User: The target is an anti-sigma factor antagonist from Streptosporangium, and the binder is a nanobody, numbered sequentially along its chain.

Target: MSDIPNNSGFHVRADTRGRCTTLHAAGALDYGSSPLLKEQTDAVLEAMDHPRLVIDLTEVTFCDSTGYGVLMYALTHVRRLAGTLILVGTSAVMRQRLNRLGVGELFDTRSTVEEAINAFPAPG

Starting nanobody: EVQLVESGGGLVQPGGSLRLSCAASGFSLSTSVMSWVRQAPGKGLEWVADIVGIGGYTYYVDSVKGRFTISRDNAKKSLYLQMNSLRAEDTAVYYCARPDLRSPEPLAYDHRGQGTLVTVSS

Predicted structure:
């Protein structure tokens, strides 16, 4: 039986406004918790064509390789559906780590959820 | 130089199994996103499965969920596709490929191998 994270420090909240869904993650994003973010990502991507997904990392306090893996998974899968992924609230440490993994420039990052929502390609 | 070489294709009856292999070199398999894609004769590419090198997450097109398993062995620099419960609709040339995540196109790949033919026929 695999352990699903049962520590109360990590959670994901989904907020859908029109054709854009924001996943607000909080806590440590690691091996034990990343399945929750992946599950929520899957749900968004199965629900709509050309998904517009924001992952808000502002309250993420720690991120290891499995957490960065979920972000890469989300990017890859969103692109397969001809959608767009925007990250919000990446810390300097996260950005530095993504760059060292060779993938930092692949992500569109914004400072706030409102900025991200306004950045989706239509209406521009 | 990136190189991808597929093997393991062949003729199999419906309900049968095959395991495809892809030898990968010239890049870090452990941190790359890798895909299996397929193309039936005279048709376009169809995405089959992804494995995300960082974290090891997998995802599949609906038509193969529960039947196919993508995996990798970083030490052998190899990517695999275990195909079970094969159907005539699975007949195609199968390619391992590296997605071009800078492209907005859903089926954009910056590298793929020459492919291996899988024929599912009674």
């Amino acid at each position: 039986m695999s352990d699903i994270p049962n520590n109360s420090g990590f959670h994901v909240r989904a907020d859908t406004r029109g054709r854009c869904t924001t996943l607000h993650a909080a806590g440590a994003l690691d091996y034990g918790s990343s399945p929750l973010l992946k599950e929520q990502t899957d749900a968004v991507l199965e629900a709509m064509d050309h998904p517009r997904l924001v992952i808000d990392l502002t309250e993420v306090t720690f991120c290891d390789s499995t957490g960065y893996g979920v972000l890469m998974y989300a990017l890859t899968h969103v692109r397969r559906l001809a959608g767009t992924l925007i990250l919000v609230g990446t810390s300097a440490v996260m950005r530095q780590r993504l760059n060292r993994l060779g993938v930092g420039e692949l992500f569109d990052t914004r400072s706030t959820v409102e900025e991200a929502i306004n950045a989706f390609p239509a209406p521009g | 130089e990136v190189q991808l070489v597929e093997s393991g294709g062949g003729l199999v009856q419906p309900g049968g199994s095959l395991r495809l292999s892809c030898a990968a070199s010239g890049f870090s398999l452990s941190t790359s996103v890798m895909s299996w894609v397929r193309q039936a004769p005279g048709k376009g590419l169809e995405w089959v499965a992804d494995i995300v090198g960082i974290g090891g997450y997998t995802y599949y097109v609906d038509s193969v969920k529960g039947r196919f398993t993508i995996s990798r062995d970083n030490a052998k620099k190899s990517l695999y596709l275990q195909m079970n419960s094969l159907r005539a609709e699975d007949t195609a040339v199968y390619y391992c490929a590296r997605p071009d995540l800078r492209s907005p196109e859903p089926l954009a790949y910056d590298h793929r191998g020459q492919g291996t033919l899988v024929t599912v026929s009674s």

Where is the site?

Model: It is a mostly helical surface, including target Gly69, Met72, Tyr73, Thr76, His77, Arg79 and Arg80. All structures and binding outcomes here are computed, not measured. Each design is made from the best so far, called the parent.

User: Binder Leu101 in CDR3 touches target Leu106 and makes a backbone hydrogen bond to Arg79. After L101W, how does binding compare with the parent's?

Model: It is predicted to be far worse. Tryptophan keeps those contacts and adds target Met72, Leu75 and Thr76, but binder Arg102 loses its packing against Leu106. The bulky ring may disturb the loop.

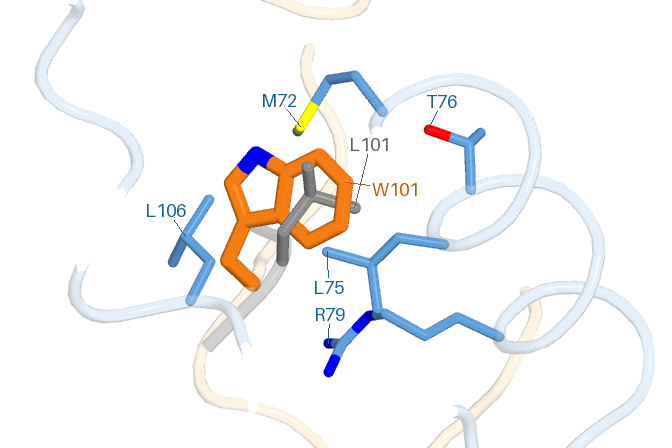
L101W near target Met72, Leu75, Thr76, Arg79 and Leu106, with the old side chain gray, the new one orange and target residues blue. Each close-up shows one of several predicted models, with close polar atoms joined by dashes; the discussion ignores those that don't recur across predictions.

User: Binder Tyr57 in CDR2 lies against target Lys38, Gly69, Val70 and Tyr73. Is Y57W, with L101K at the Leu106 contact, stronger, weaker or unchanged?

Model: Much weaker, by prediction. No reliable binding arrangement emerges, so contacts cannot show which mutation is responsible.

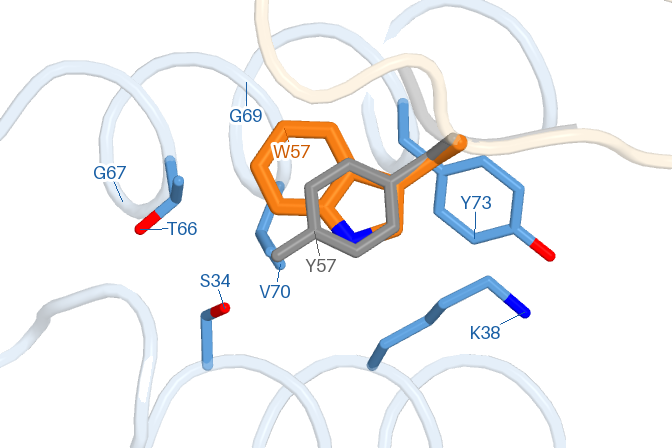
Y57W overlaid on the parent's pose, near target Lys38, Gly69, Val70 and Tyr73.

User: Binder Gly55 in CDR2 grazes target Ser65 and Gly69, while Pro106 in CDR3 rests on target Arg80 and Ala82. Is G55N with P106E positive, negative or null for affinity?

Model: Strongly negative, as modelled. The binder's placement becomes uncertain. Glycine and proline both shape loops, so either replacement could distort the fit.

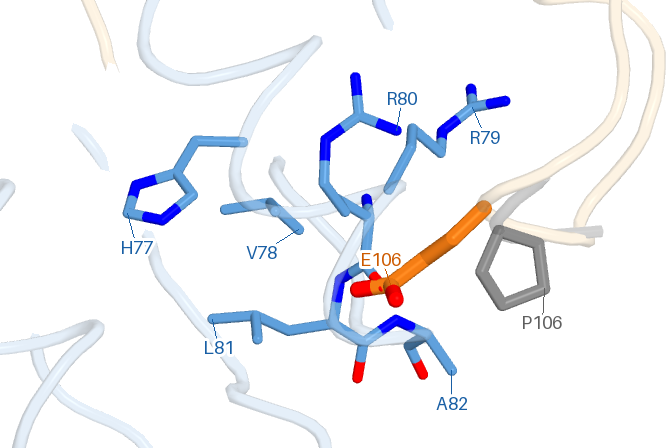
P106E overlaid on the parent's pose, near target Arg79, Arg80 and Ala82.

User: In CDR2, Val52 touches target Met72 and Tyr73, and binder Tyr59 touches Tyr73 and hydrogen-bonds to His77. Is V52L with Y59D good or bad news?

Model: Very bad news for predicted binding. The complex has no convincing geometry. Leucine may crowd the helix, and aspartate lacks tyrosine's ring and reach.

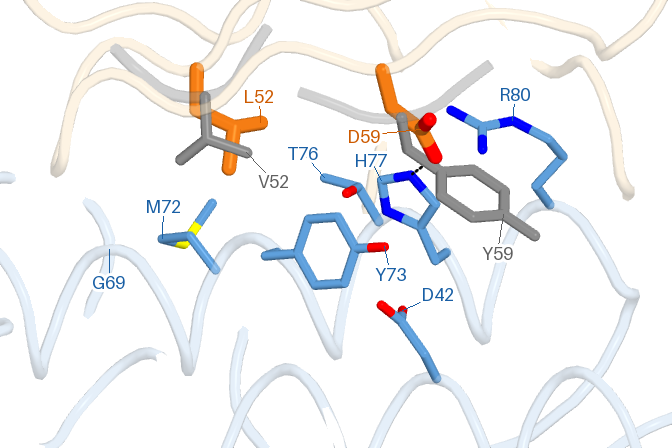
V52L and Y59D near target Met72, Tyr73 and His77.

User: How does V52L alone, at that Met72 and Tyr73 contact, compare with the parent?

Model: It is expected to bind far worse, again with no dependable placement. Leucine is hydrophobic too, so this spot probably needs valine's smaller size or its branching.

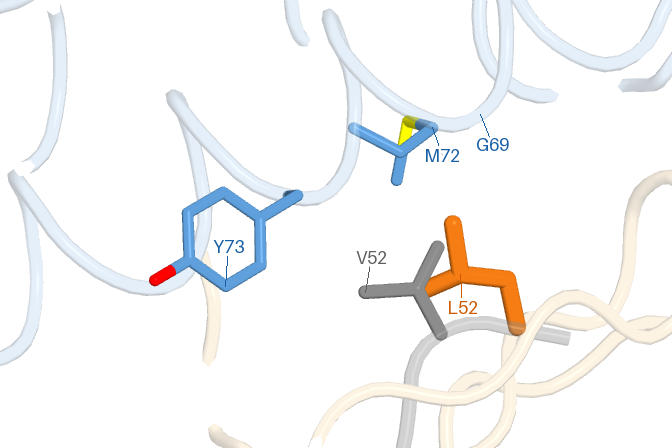
V52L near target Gly69, Met72 and Tyr73.

User: Binder Val33 in CDR1 touches target Thr76, and Ile54 in CDR2 touches the target's Ser65, Tyr68, Gly69 and Leu101. Is V33Q with I54M stronger, weaker or unchanged?

Model: Much weaker in the prediction, which leaves the interface unresolved. Both mutations replace branched hydrophobic side chains with longer, flexible ones, which may fit less snugly.

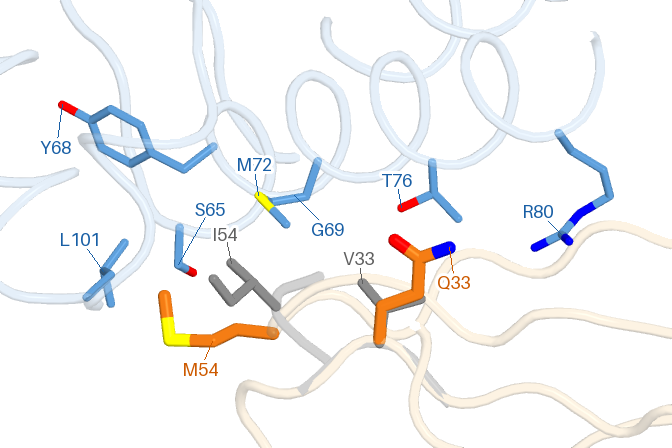
V33Q and I54M overlaid on the parent's pose, near target Tyr68, Gly69, Thr76 and Leu101.

User: Binder Tyr109 in CDR3 hydrogen-bonds to target Arg80. How would you rate Y109H together with Y57H, at the ring lying over target Val70 and Tyr73?

Model: Strongly negative for predicted affinity. No trustworthy pose results. Histidine may be too short to stand in for either tyrosine.

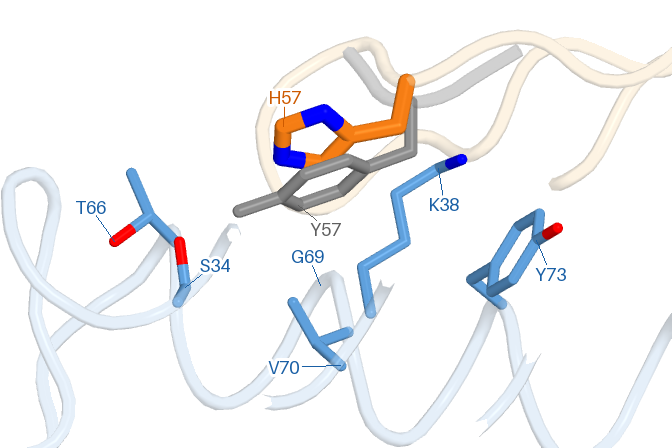
Y57H overlaid on the parent's pose, near target Lys38, Val70 and Tyr73.

User: Binder Pro104 in CDR3 only brushes target Arg79. Is P104Y, with Y57F at that same ring contact, good or bad news?

Model: Good news: predicted binding improves, and this becomes the parent. Phe57 keeps the old contacts and adds target Thr66, while Tyr104 lies against target Arg79 and Thr84. The hydroxyl at 57 seems dispensable, though either mutation could supply the gain.

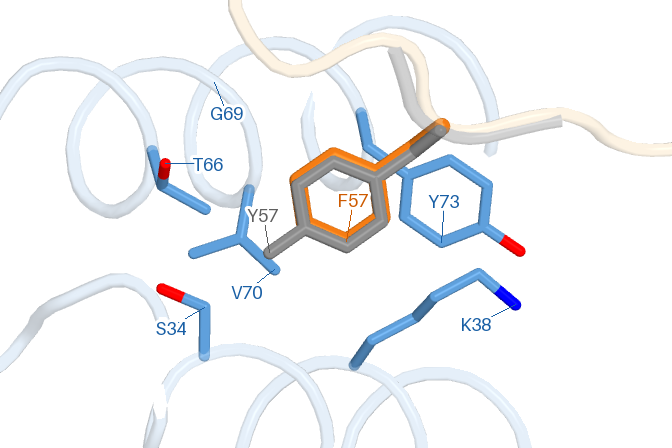
Y57F near target Lys38, Thr66, Gly69, Val70 and Tyr73.

User: In CDR3, Arg102 now skims target Arg79, Glu105 and Leu106, and binder Ser103 has a backbone hydrogen bond to Arg79. How does R102K with S103T compare?

Model: It is predicted to bind comparably, so the parent stays. Those contacts persist, as suits conservative changes. Binder Ser35 and Tyr109 gain hydrogen bonds to target Arg80, while binder Leu101 leaves Thr76.

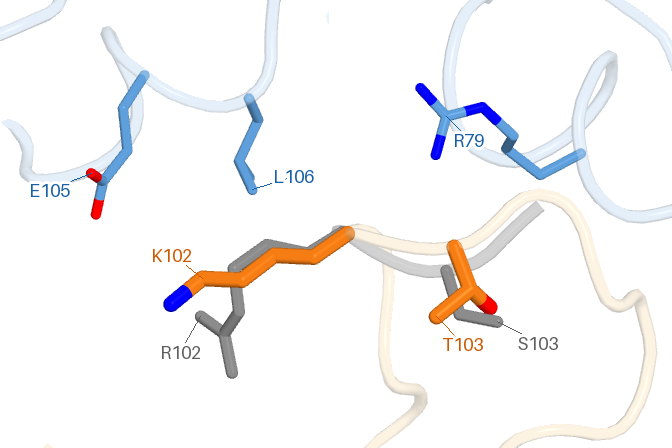
R102K and S103T near target Arg79, Glu105 and Leu106.

User: Y59I replaces the binder ring that touches target Tyr73 and hydrogen-bonds to His77. Stronger, weaker or unchanged?

Model: Much weaker, as computed, with no settled binding mode. Isoleucine offers neither a flat ring nor a hydroxyl, and both may matter.

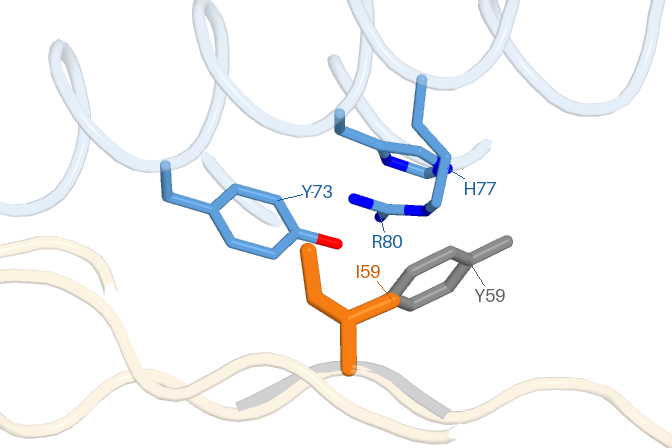
Y59I overlaid on the parent's pose, near target Tyr73, His77 and Arg80.

User: How would you rate S103D, at the backbone hydrogen bond to target Arg79?

Model: Most likely null for predicted affinity, and the parent stays. Asp103 only grazes Arg79, and binder Pro106 stops packing against Arg80. New hydrogen bonds from binder Ser35 and Tyr109 to Arg80 may compensate.

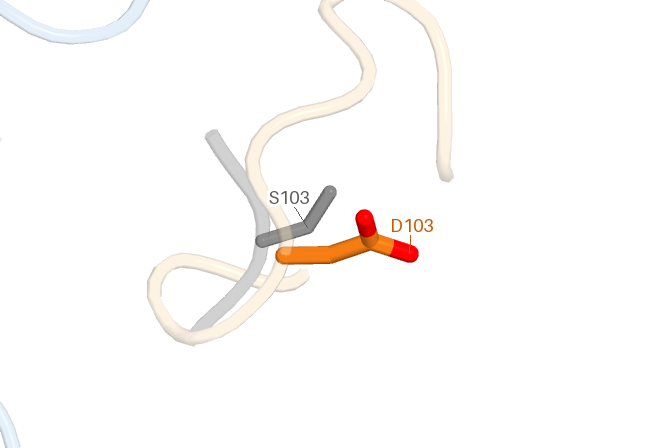
S103D, with no target residue close enough to be drawn.

User: Is S103D good or bad news alongside R102L, which replaces the arginine loosely touching target Arg79, Glu105 and Leu106?

Model: Very bad news, the prediction says. Leu102 meets Leu106, Asp103 keeps the backbone bond, and binder Leu107 engages Arg79 and Arg80. However, binder Phe57, Tyr104 and Pro106 lose their packing against Tyr73, Arg79 and Arg80, respectively. Since S103D alone is neutral, leucine or the pairing probably shifts the loop.

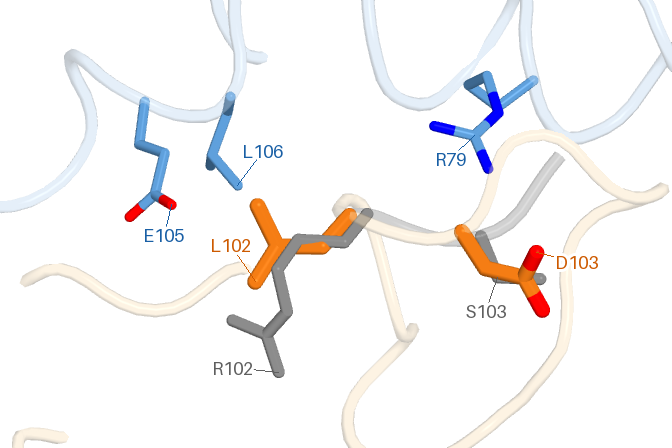
R102L and S103D near target Arg79, Glu105 and Leu106.

User: Y59V changes the contact with target Tyr73 and His77, and S103E the one with Arg79. How does that pair compare?

Model: It is predicted to bind worse. Glu103 keeps the backbone bond, and Val59 still touches both rings but loses the His77 hydrogen bond. That loss is a plausible cause, though not isolated here.

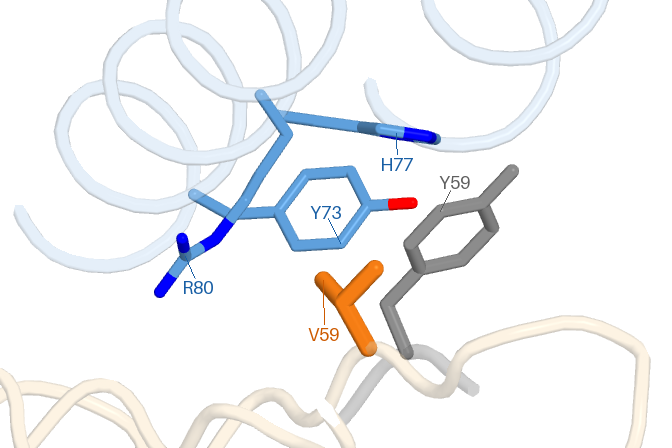
Y59V near target Tyr73, His77 and Arg80.

User: Neither Leu29 in CDR1 nor Pro99 in CDR3 touches the target consistently. Is L29I with P99F stronger, weaker or unchanged?

Model: Stronger, by prediction, and both carry forward. Phe99 lies against target Thr76, Arg79 and Arg80, while Ile29 still makes no lasting contact. Binder Ser35 and Tyr109 gain hydrogen bonds to Arg80, and Val52 loses target Gly69. A ring suits the long arginine side chains and may explain the gain, but L29I could contribute indirectly.

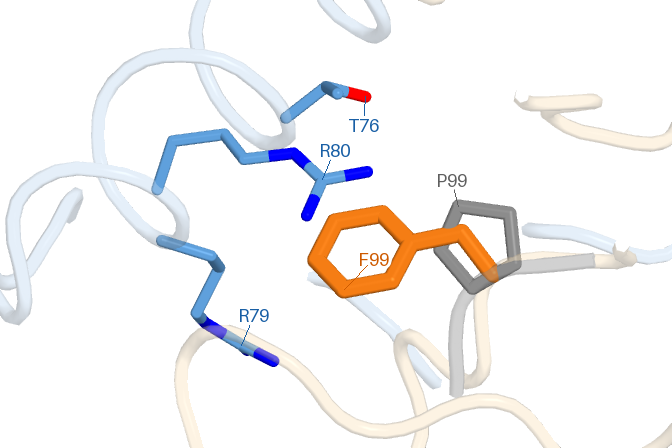
P99F near target Thr76, Arg79 and Arg80.

User: How would you rate G55N alone, where glycine grazes target Ser65 and Gly69?

Model: Strongly negative for computed affinity. Asn55 touches target Thr66 and Gly69 and hydrogen-bonds to the Thr66 backbone. Its neighbors gain some contacts, but binder Ile54 loses target Val103, Phe57 loses Thr66, and Ser35 loses its Arg80 bond. A side chain here may push the binder out of position.

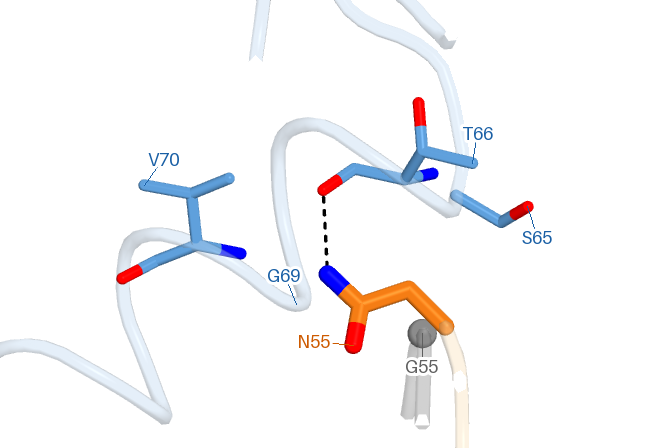
G55N near target Ser65, Thr66 and Gly69.

User: Binder Leu107 in CDR3 makes only slight contact with target Arg80. Is L107N good or bad news?

Model: Good news for predicted binding, and this is the new parent. Asn107 hydrogen-bonds to Arg80. Its amide oxygen can accept a bond from arginine, as leucine's side chain cannot, which likely explains the gain.

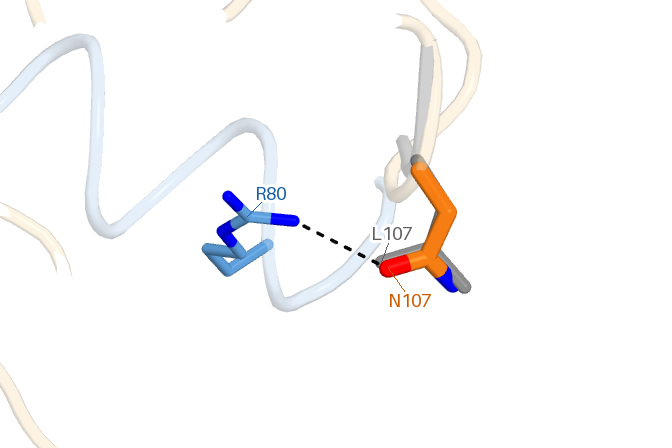
L107N near target Arg80.

User: Binder Val52 touches target Met72 and Tyr73, and Phe57 covers target Lys38, Thr66, Gly69, Val70 and Tyr73. How does V52K with F57M compare?

Model: It is expected to bind far worse, and no credible pose emerges. Placing a charge against hydrophobic residues or removing the ring could each be responsible.

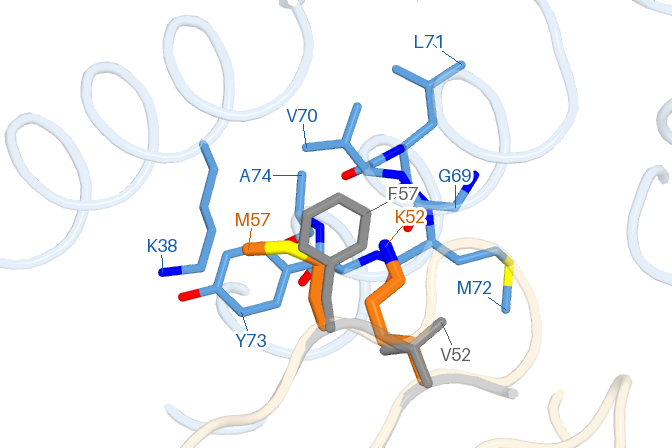
V52K and F57M overlaid on the parent's pose, near target Lys38, Val70, Met72 and Tyr73.

User: Binder Ser35 in CDR1 hydrogen-bonds to target Arg80. Is S35Q stronger, weaker or unchanged?

Model: Much weaker, as modelled. Gln35 still bonds to Arg80, but binder Asp50 loses target Thr76, and Tyr59 loses its His77 bond and Arg80 packing. The longer side chain probably displaces its neighbors.

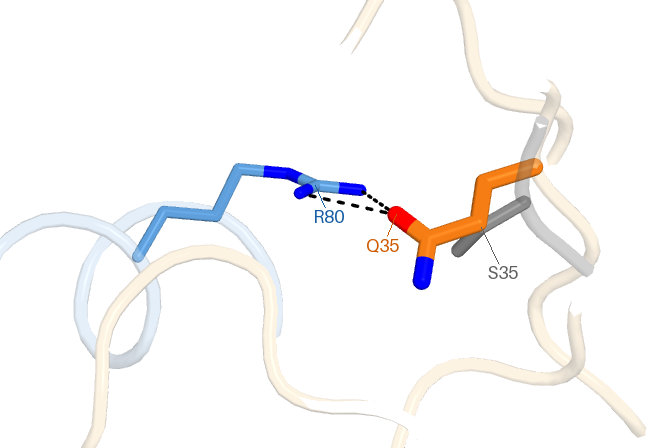
S35Q near target Arg80.

User: Which design is best overall?

Model: The one carrying L29I, Y57F, P99F, P104Y and L107N. It is predicted to bind far better than the start, with a confidently modelled interface.

Final nanobody: EVQLVESGGGLVQPGGSLRLSCAASGFSISTSVMSWVRQAPGKGLEWVADIVGIGGFTYYVDSVKGRFTISRDNAKKSLYLQMNSLRAEDTAVYYCARFDLRSYEPNAYDHRGQGTLVTVSS

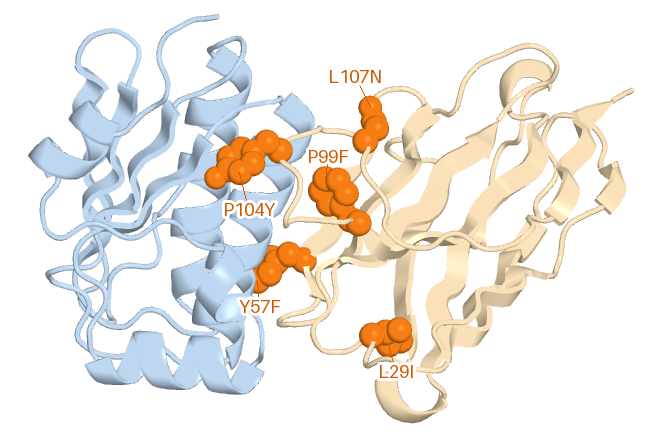
The final complex, with the target pale blue, the binder pale orange and side chains that differ from the start as orange spheres.

User: What does this target want from a binder?

Model: The predictions favor surrounding target Arg80. Binder Asp50 supplies a salt bridge; Ser35, Asn107, Tyr109 and the Pro106 backbone supply hydrogen bonds; and Trp47 and Phe99 supply aromatic packing. Binder Leu101 and Tyr104 cover neighboring Arg79.

Along the helix from target Tyr68 to His77, they favor compact hydrophobic residues at binder positions 52 and 54, glycine at 55, a phenyl ring at 57 and tyrosine at 59. Position 103 tolerates aspartate, or threonine alongside lysine at 102.

They disfavor extra bulk at binder positions 35, 52, 55 and 101, loss of Tyr59, and leucine at 102 beside Asp103. A new contact seems worth little if it disturbs those already in place.